# A nanobody against a bacterial HEPN domain-containing protein

The starting design is a 113-residue nanobody that meets its target, a bacterial HEPN domain-containing protein, with all three CDRs and part of its framework. Nothing here has been assayed: the structures and every effect on binding are computed.

Target sequence: MFEELKKQIDAIDGLRDQTAVSGGFARWRKQTEETLKSLYGDESAEVREFTSIYYTPLFLSCRMGDEAFDEAYRNGLEEARTLLSAIVEKVKRRS

Starting nanobody: DVQLQASGGGSVQAGGSLRLSCVASQNISNFLWMGWYRQVPGSQRERVALIYGDSTFYAGSVEGRFTISRDNAKNSIYLQMNNLKPEDSAVYYCRARANGYYWGQGTQVTVSS

Structure prediction before any mutation:
């Protein structure tokens, strides 16, 4: 059911002020992964692409500003929005 | 909100050691990161150490001499400062990223040559 995926997309704005270690983000990430597995299977490209999104800096260094962690988290959320939105639009075109 | 209480500053001779403590009013296991910063008059605060999960990061000027650690049971982080130098003299602050950004009050470290 793609209505659940749309709910997961809509939830992203409320996550932006949380962190990669927050309970709300963890629940959203798990629920979204399970929705994609239900739709496409555990080994699908959709699941693999979603689970490969980073929500932390790719390279940790002592020179990073304190804001780099929040930036990486928000960038990861936007990657998720882009991916999930593309999936939903593909389904809409078929229906 | 989160309150952070830094302590352990004092005066020491060059080559000496001090250990700073920072106690949080909330469970730090839920914080994204915590760190130690220092400030000399007329300068911006600089980060000297950061703890993020199991990872630690240090400014080059203190690497090998300072060690940040975390004790979740005591809601505390620490900064062990060894082989102290006069240029380490500053007010030291702890900072946390929790549901927002929080600063502790400073603790003065003075290193005599």
């Amino acid at each position: 059911m793609f209505e659940e995926l749309k709910k997961q997309i809509d939830a992203i704005d409320g996550l932006r002020d949380q962190t990669a270690v927050s309970g709300g983000f963890a629940r959203w990430r798990k629920q979204t992964e399970e929705t994609l597995k239900s739709l496409y299977g555990d080994e699908s490209a959709e699941v693999r692409e979603f689970t490969s999104i980073y929500y932390t800096p790719l390279f940790l260094s002592c020179r990073m500003g304190d804001e780099a962690f929040d930036e990486a988290y928000r960038n990861g959320l936007e990657e998720a929005r882009t991916l999930l939105s593309a999936i939903v639009e593909k389904v809409k075109r078929r229906s | 909100d989160v309150q952070l209480q830094a302590s352990g500053g004092g005066s020491v001779q060059a080559g000496g050691s001090l250990r700073l403590s920072c106690v949080a009013s909330q469970n730090i296991s839920n914080f994204l990161w915590m760190g130690w910063y220092r400030q000399v008059p007329g300068s911006q605060r600089e980060r000297v150490a950061l703890i993020y999960g199991d990872s630690t990061f240090y400014a080059g000027s203190v690497e090998g001499r300072f060690t940040i650690s975390r004790d979740n049971a005591k809601n505390s982080i620490y900064l062990q400062m060894n082989n102290l130098k006069p240029e380490d003299s500053a007010v030291y602050y702890c900072r946390a990223r929790a549901n927002g950004y929080y600063w502790g009050q400073g603790t003065q470290v003075t290193v005599s040559s």

Numbering runs sequentially along each chain and follows no antibody scheme. On the acidic side of the site, the binder's framework Tyr37 hydrogen-bonds to target Asp66, which also forms salt bridges with framework Arg47 and with Arg95 of CDR3. Arg97 and Tyr101, also in CDR3, engage target Asp70. Next door, the binder's Leu32, Trp33, Leu50 and Tyr52 gather around target Phe69, while Phe57 of CDR2 lies along the target's Leu60–Cys62 loop.

Each variant is built on the best design so far, the incumbent, and compared with it.

## The CDR1 edge

Leu32Asn is likely to benefit binding relative to the starting design. The leucine touches target Thr19, Val21 and Phe69, whereas the asparagine keeps only Thr19. A polar amide may suit this edge better, though the lost contacts do not explain the gain. This variant becomes the incumbent.

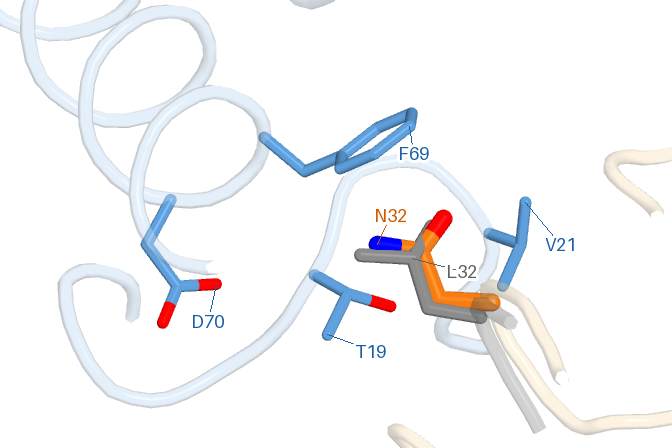
Leu32Asn beside target Thr19, Val21, Phe69 and Asp70, with the old side chain gray, the new one orange and target residues blue. Dashes in these pictures mark polar contacts in a single prediction; the text counts only contacts that most of the models share.

## CDR2 and CDR3 around Phe69 and Asp70

Introducing Tyr52His and Ser55Arg into CDR2 is predicted to lower binding sharply. In the incumbent, Tyr52 rests against target Leu60 and Phe69, and Ser55 makes no steady contact. The variant has no reliable placement on the target, so there are no new contacts to read, and the pair alone cannot tell us which change is responsible.

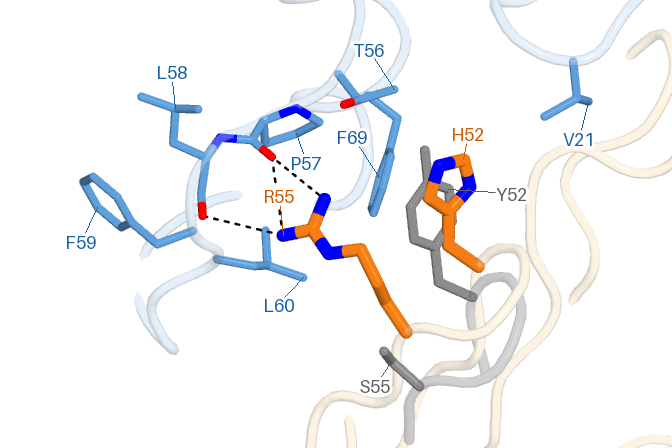
Tyr52His and Ser55Arg with target Val21, the Thr56–Leu60 stretch and Phe69.

Grafting Tyr101Phe onto the incumbent greatly loosens its predicted grip. Tyr101 lies against target Glu67 and Asp70 and hydrogen-bonds to both. Phenylalanine keeps the ring but lacks the hydroxyl, and the complex becomes uncertain, which suggests that these carboxylates need a hydrogen-bond donor.

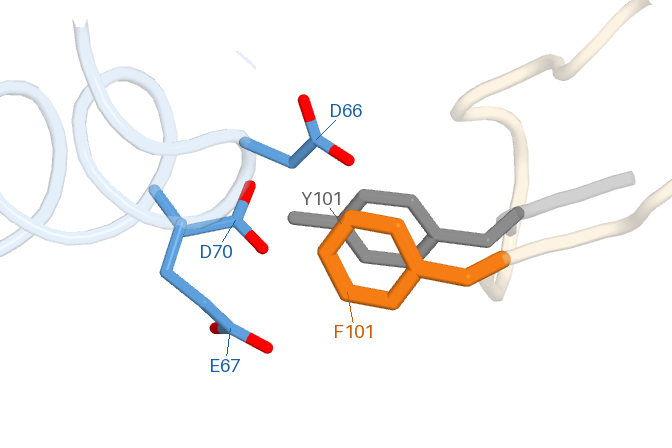
Tyr101Phe with target Asp66, Glu67 and Asp70.

After Arg97Tyr, computed affinity is much reduced. Arg97 forms a salt bridge with target Asp70, and no dependable binding mode emerges with tyrosine. A neutral phenol is presumably a poor substitute for a flexible, positively charged side chain facing an aspartate.

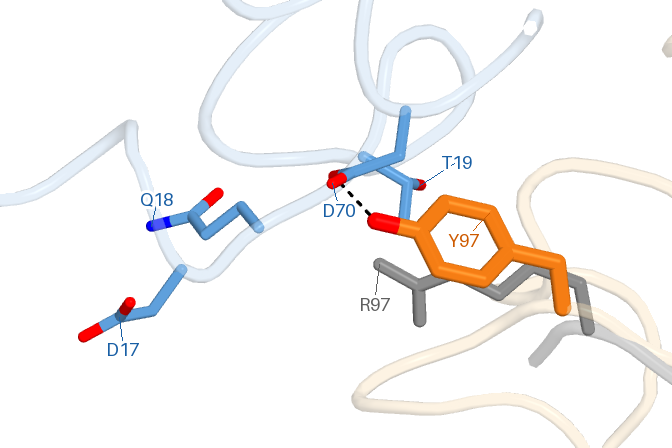
Arg97Tyr with target Asp17, Gln18, Thr19 and Asp70.

The Tyr52His substitution on its own also cuts predicted affinity heavily, leaving the nanobody without a settled position. It is therefore enough to cause the earlier pair's loss. The smaller, more polar imidazole may not replace the tyrosine's contact with target Leu60 and Phe69, at least with CDR2 as it now stands.

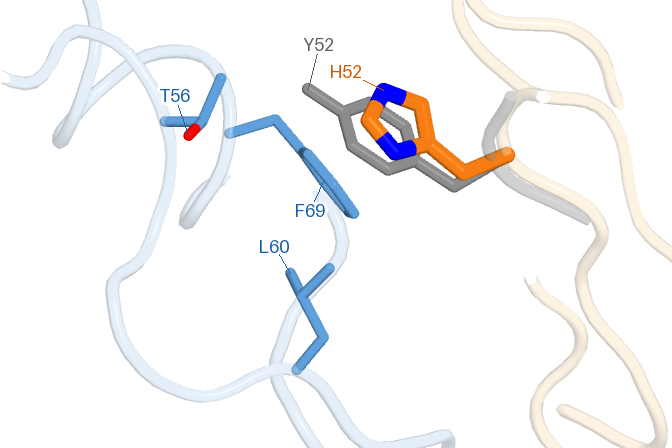
Tyr52His, overlaid on the earlier design's pose, with target Thr56, Leu60 and Phe69.

The modelled effect of Phe57Val is strongly detrimental. Phe57 covers target Leu60, Ser61 and Cys62, and with valine the docking is unresolved. My inference is that this incumbent has too little other support along that loop to spare the ring.

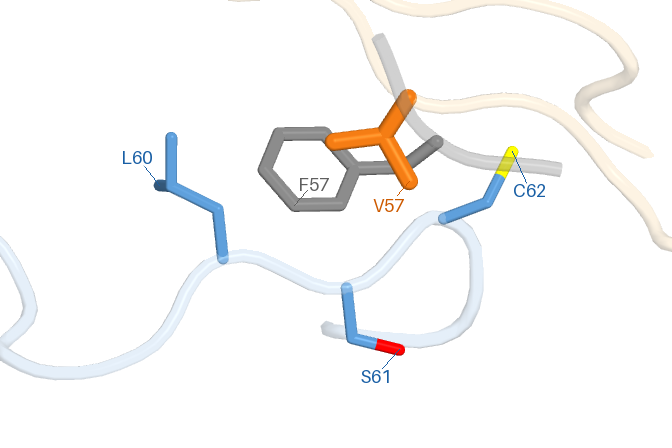
Phe57Val with target Leu60, Ser61 and Cys62.

Tyr52Arg with Arg97His is likely to be very harmful to binding. One change puts a charge where a ring met target Leu60 and Phe69, and the other replaces the partner of target Asp70 with a shorter, mostly neutral side chain. No credible complex results, and either could be the cause.

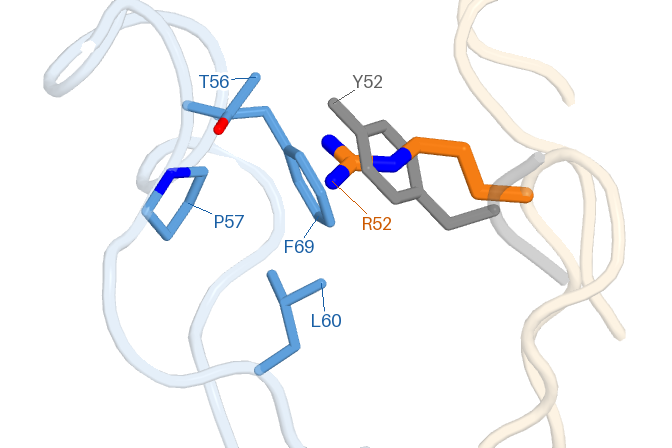
Tyr52Arg, overlaid on the earlier design's pose, with target Thr56, Pro57, Leu60 and Phe69.

Introducing Tyr52Phe and Tyr101Ile is expected to weaken binding greatly, again with no trustworthy placement. Position 52 stays aromatic, but isoleucine at 101 cannot hydrogen-bond to target Glu67 or Asp70. Tyr101Phe makes the latter my main suspect, although this variant does not separate the two.

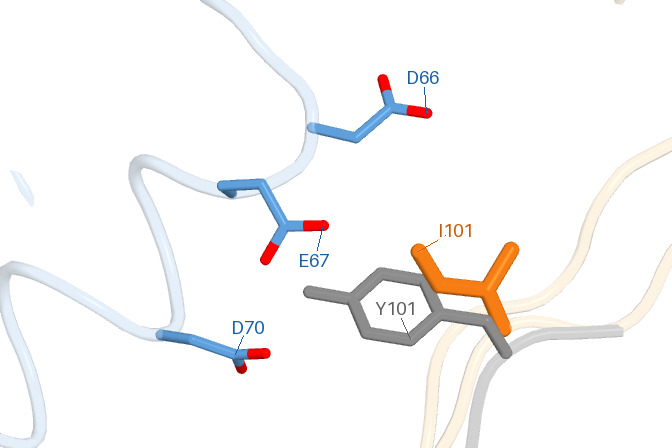
Tyr101Ile, overlaid on the earlier design's pose, with target Asp66, Glu67 and Asp70.

Putting Arg97Ile into the incumbent slackens its modelled hold severely. Isoleucine offers target Asp70 neither charge nor a donor, and the nanobody finds no definite seat. With both an aromatic and an aliphatic replacement faring poorly, the salt bridge looks like the feature that matters.

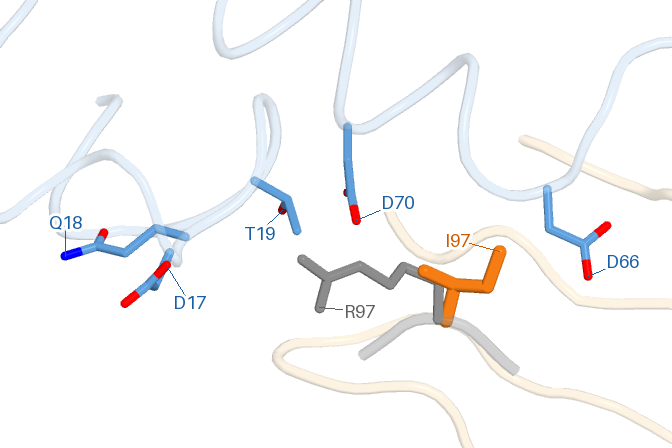
Arg97Ile, overlaid on the earlier design's pose, with target Asp17, Gln18, Thr19, Asp66 and Asp70.

## CDR2 along the Thr56–Met64 loop

With Leu50Met and Phe57Tyr, predicted affinity falls a long way. Leu50 sits against target Phe69 and Phe57 against Leu60 through Cys62. Both changes are conservative, one adding flexibility and the other a hydroxyl, yet the binding mode is no longer defined, and the contacts do not say why. The incumbent still carries only Leu32Asn.

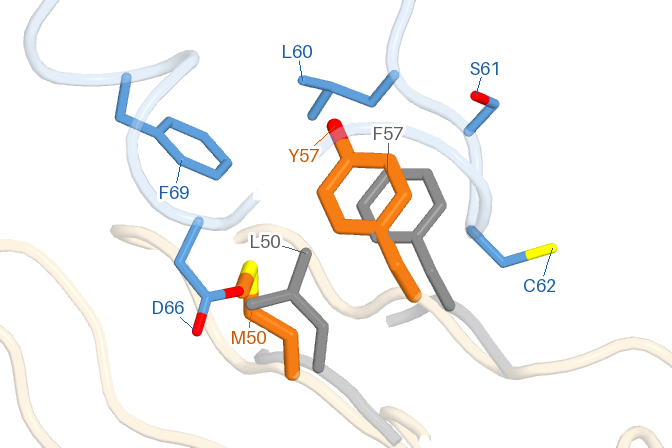
Leu50Met and Phe57Tyr with target Leu60, Ser61, Cys62, Asp66 and Phe69.

The double substitution Ser55Arg and Phe57Val enhances predicted affinity. Arg55 reaches target Leu60, which the serine did not, and Val57 keeps Leu60 and Cys62 while releasing Ser61. The binder's Tyr52 shifts from target Leu60 to Thr56, and its Tyr101 loses the hydrogen bond to Glu67.

Phe57Val alone was very damaging in the same background, so Arg55 makes the difference, perhaps because its long aliphatic stem supplies cover on Leu60 that the ring once gave. It did not rescue Tyr52His earlier, so its value depends on its neighbors. Both changes pass into the new incumbent.

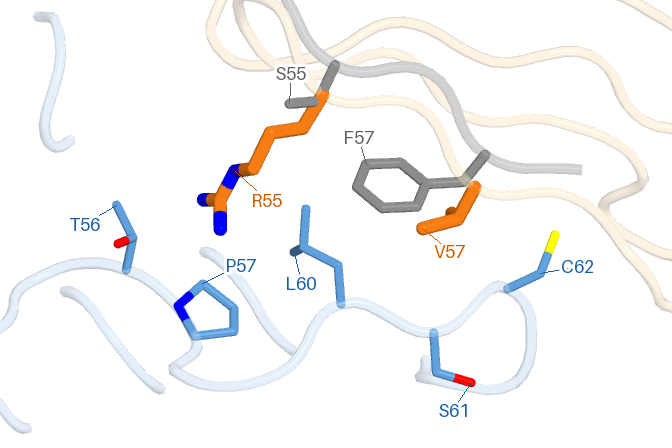
Ser55Arg and Phe57Val with target Thr56, Pro57, Leu60, Ser61 and Cys62.

The computed effect of Tyr52His with Gly53Leu is favorable. His52 keeps target Phe69 but gives up Thr56, and Leu53 just grazes target Val21, where glycine had no steady contact. Elsewhere, Arg55 gains a hydrogen bond to the backbone of target Leu58, and Tyr101 settles against Glu67 and recovers that hydrogen bond.

The same histidine was costly twice before. A smaller ring may be acceptable once Arg55 and Val57 share the loop, or Leu53 may reshape CDR2, but neither change can be credited alone. Both are carried forward.

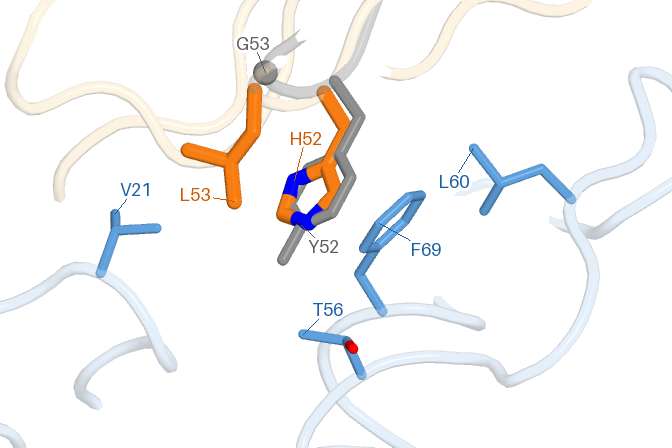
Tyr52His and Gly53Leu with target Val21, Thr56, Leu60 and Phe69.

Val57Ile with Ala59Asn is likely to be detrimental relative to this incumbent. Isoleucine keeps target Leu60 and Cys62 but trades Ser61 for Met64. Asn59 loses the alanine's faint touch on Cys62, and Tyr101 comes away from target Asp66. The added bulk may nudge the nanobody out of register, though either change could do that.

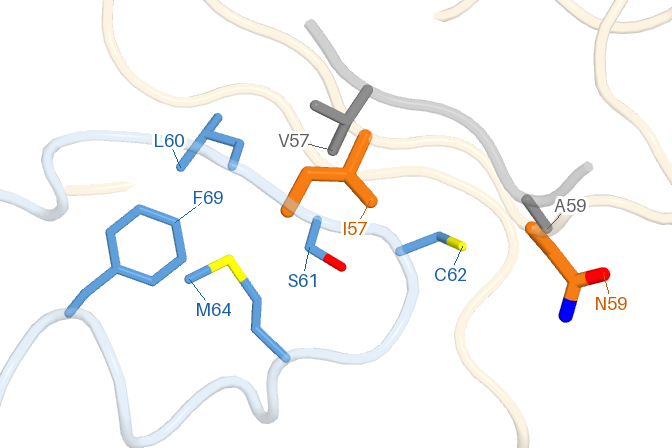
Val57Ile and Ala59Asn with target Leu60, Ser61, Cys62, Met64 and Phe69.

Introducing His52Phe and Val57Ala is predicted to leave binding about where it is. Phe52 extends beyond target Phe69 to Val21, Thr56 and Leu60, while Ala57 retains Leu60 and Ser61 but loses Cys62. Arg55 drops a hydrogen bond to the backbone of target Pro57, and Tyr101 no longer lies snugly against Glu67. Gains and losses plausibly cancel, and the incumbent stays.

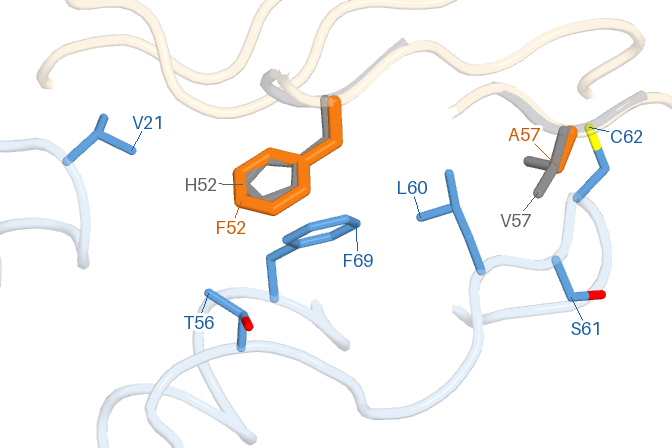
His52Phe and Val57Ala with target Val21, Thr56, Leu60, Ser61, Cys62 and Phe69.

## The acidic helix and its flanks

Grafting Leu50Tyr and Arg97His onto the incumbent loosens its predicted grip considerably. Tyr50 keeps target Phe69, adds Ser61 and Cys62, and hydrogen-bonds to the Ser61 backbone, while the binder's Ala59 closes on Cys62. His97, however, only brushes target Asp70. Tyr101 loses Glu67, and Tyr37 is less closely seated on Asp66. Extra contact with the loop apparently cannot make up for a weakened acidic side, although the larger Tyr50 may itself contribute to the shift.

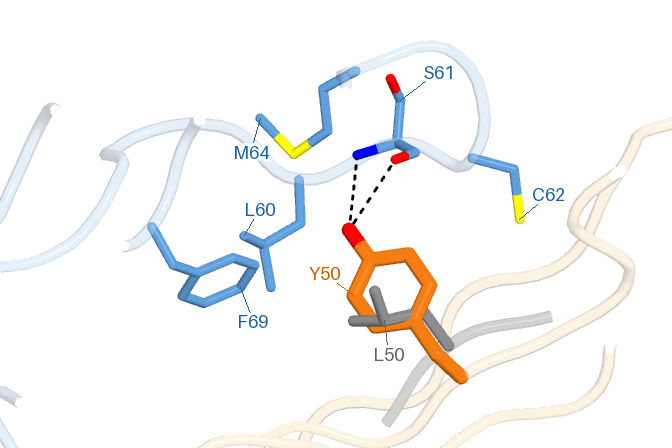
Leu50Tyr with target Leu60, Ser61, Cys62, Met64 and Phe69.

Following Phe31Glu and Arg97Ser, expected affinity is far lower. Phe31 of CDR1 has only a glancing contact with target Val21, whereas Arg97 supplies the salt bridge to Asp70. The variant cannot be placed with any assurance. Losing that bridge fits every other replacement at 97, but adding a negative charge against an acidic site may also hurt.

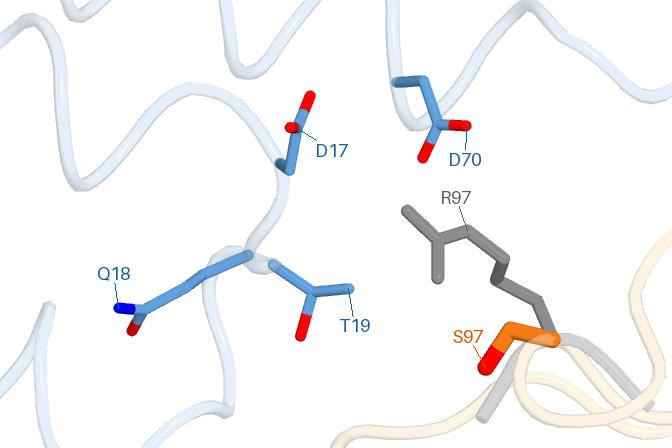
Arg97Ser, overlaid on the earlier design's pose, with target Asp17, Gln18, Thr19 and Asp70.

The combination of Leu50Ile and Tyr101His greatly reduces modelled affinity. Ile50 moves from target Phe69 to Cys62. His101 merely skims target Asp66 and Asp70, without the tyrosine's hydrogen bonds to Glu67 and Asp70, and the binder's Trp33 and Tyr37 both lose Asp66. Histidine can donate a hydrogen bond but is probably too short here, and the branched isoleucine may share the blame.

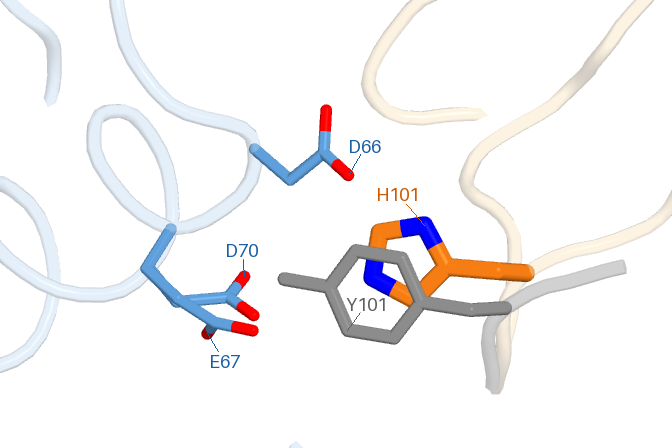
Tyr101His with target Asp66, Glu67 and Asp70.

## What the target wants

The best design overall carries Leu32Asn, Tyr52His, Gly53Leu, Ser55Arg and Phe57Val. It is predicted to bind far better than the start, with moderate confidence in the modelled interface.

Final nanobody: DVQLQASGGGSVQAGGSLRLSCVASQNISNFNWMGWYRQVPGSQRERVALIHLDRTVYAGSVEGRFTISRDNAKNSIYLQMNNLKPEDSAVYYCRARANGYYWGQGTQVTVSS

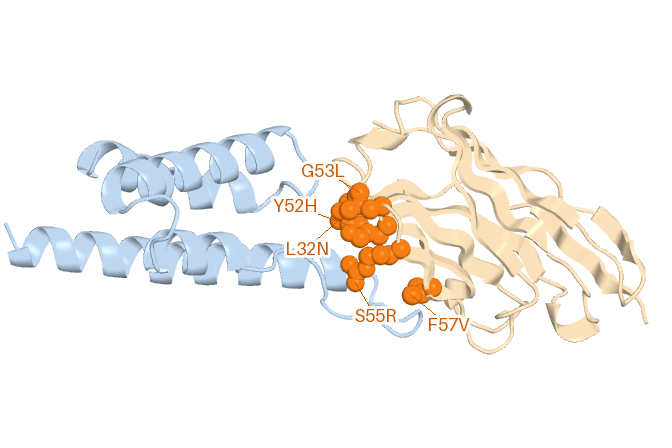
The final complex, with the target pale blue, the binder pale orange and side chains that differ from the start as orange spheres.

The predictions favor positive charge and long hydrogen-bond donors facing the target's Asp66, Glu67 and Asp70. That means arginine at binder position 97 and tyrosine at 101, since every variant replacing either fares much worse. The binder's Trp33, Tyr37, Arg47 and Arg95 surround Asp66, though they were never changed and their importance rests on contacts alone.

Against target Phe69, the predictions favor leucine at binder position 50, whose replacements were tried only in pairs, and a ring at 52. Histidine serves there only in the remodelled CDR2, alongside Leu53. Along the target's Pro57–Cys62 stretch, they favor Arg55, which reaches the backbone and Leu60, paired with a compact hydrophobic residue such as valine at 57. At the edge near target Thr19, asparagine is preferred to leucine at binder position 32.

The things to avoid are removing the charge at 97, losing the hydroxyl at 101, and shrinking 52 or 57 without support from neighboring residues. CDR2 changes are best judged together, because the same side chain can be costly in one setting and part of a predicted gain in another.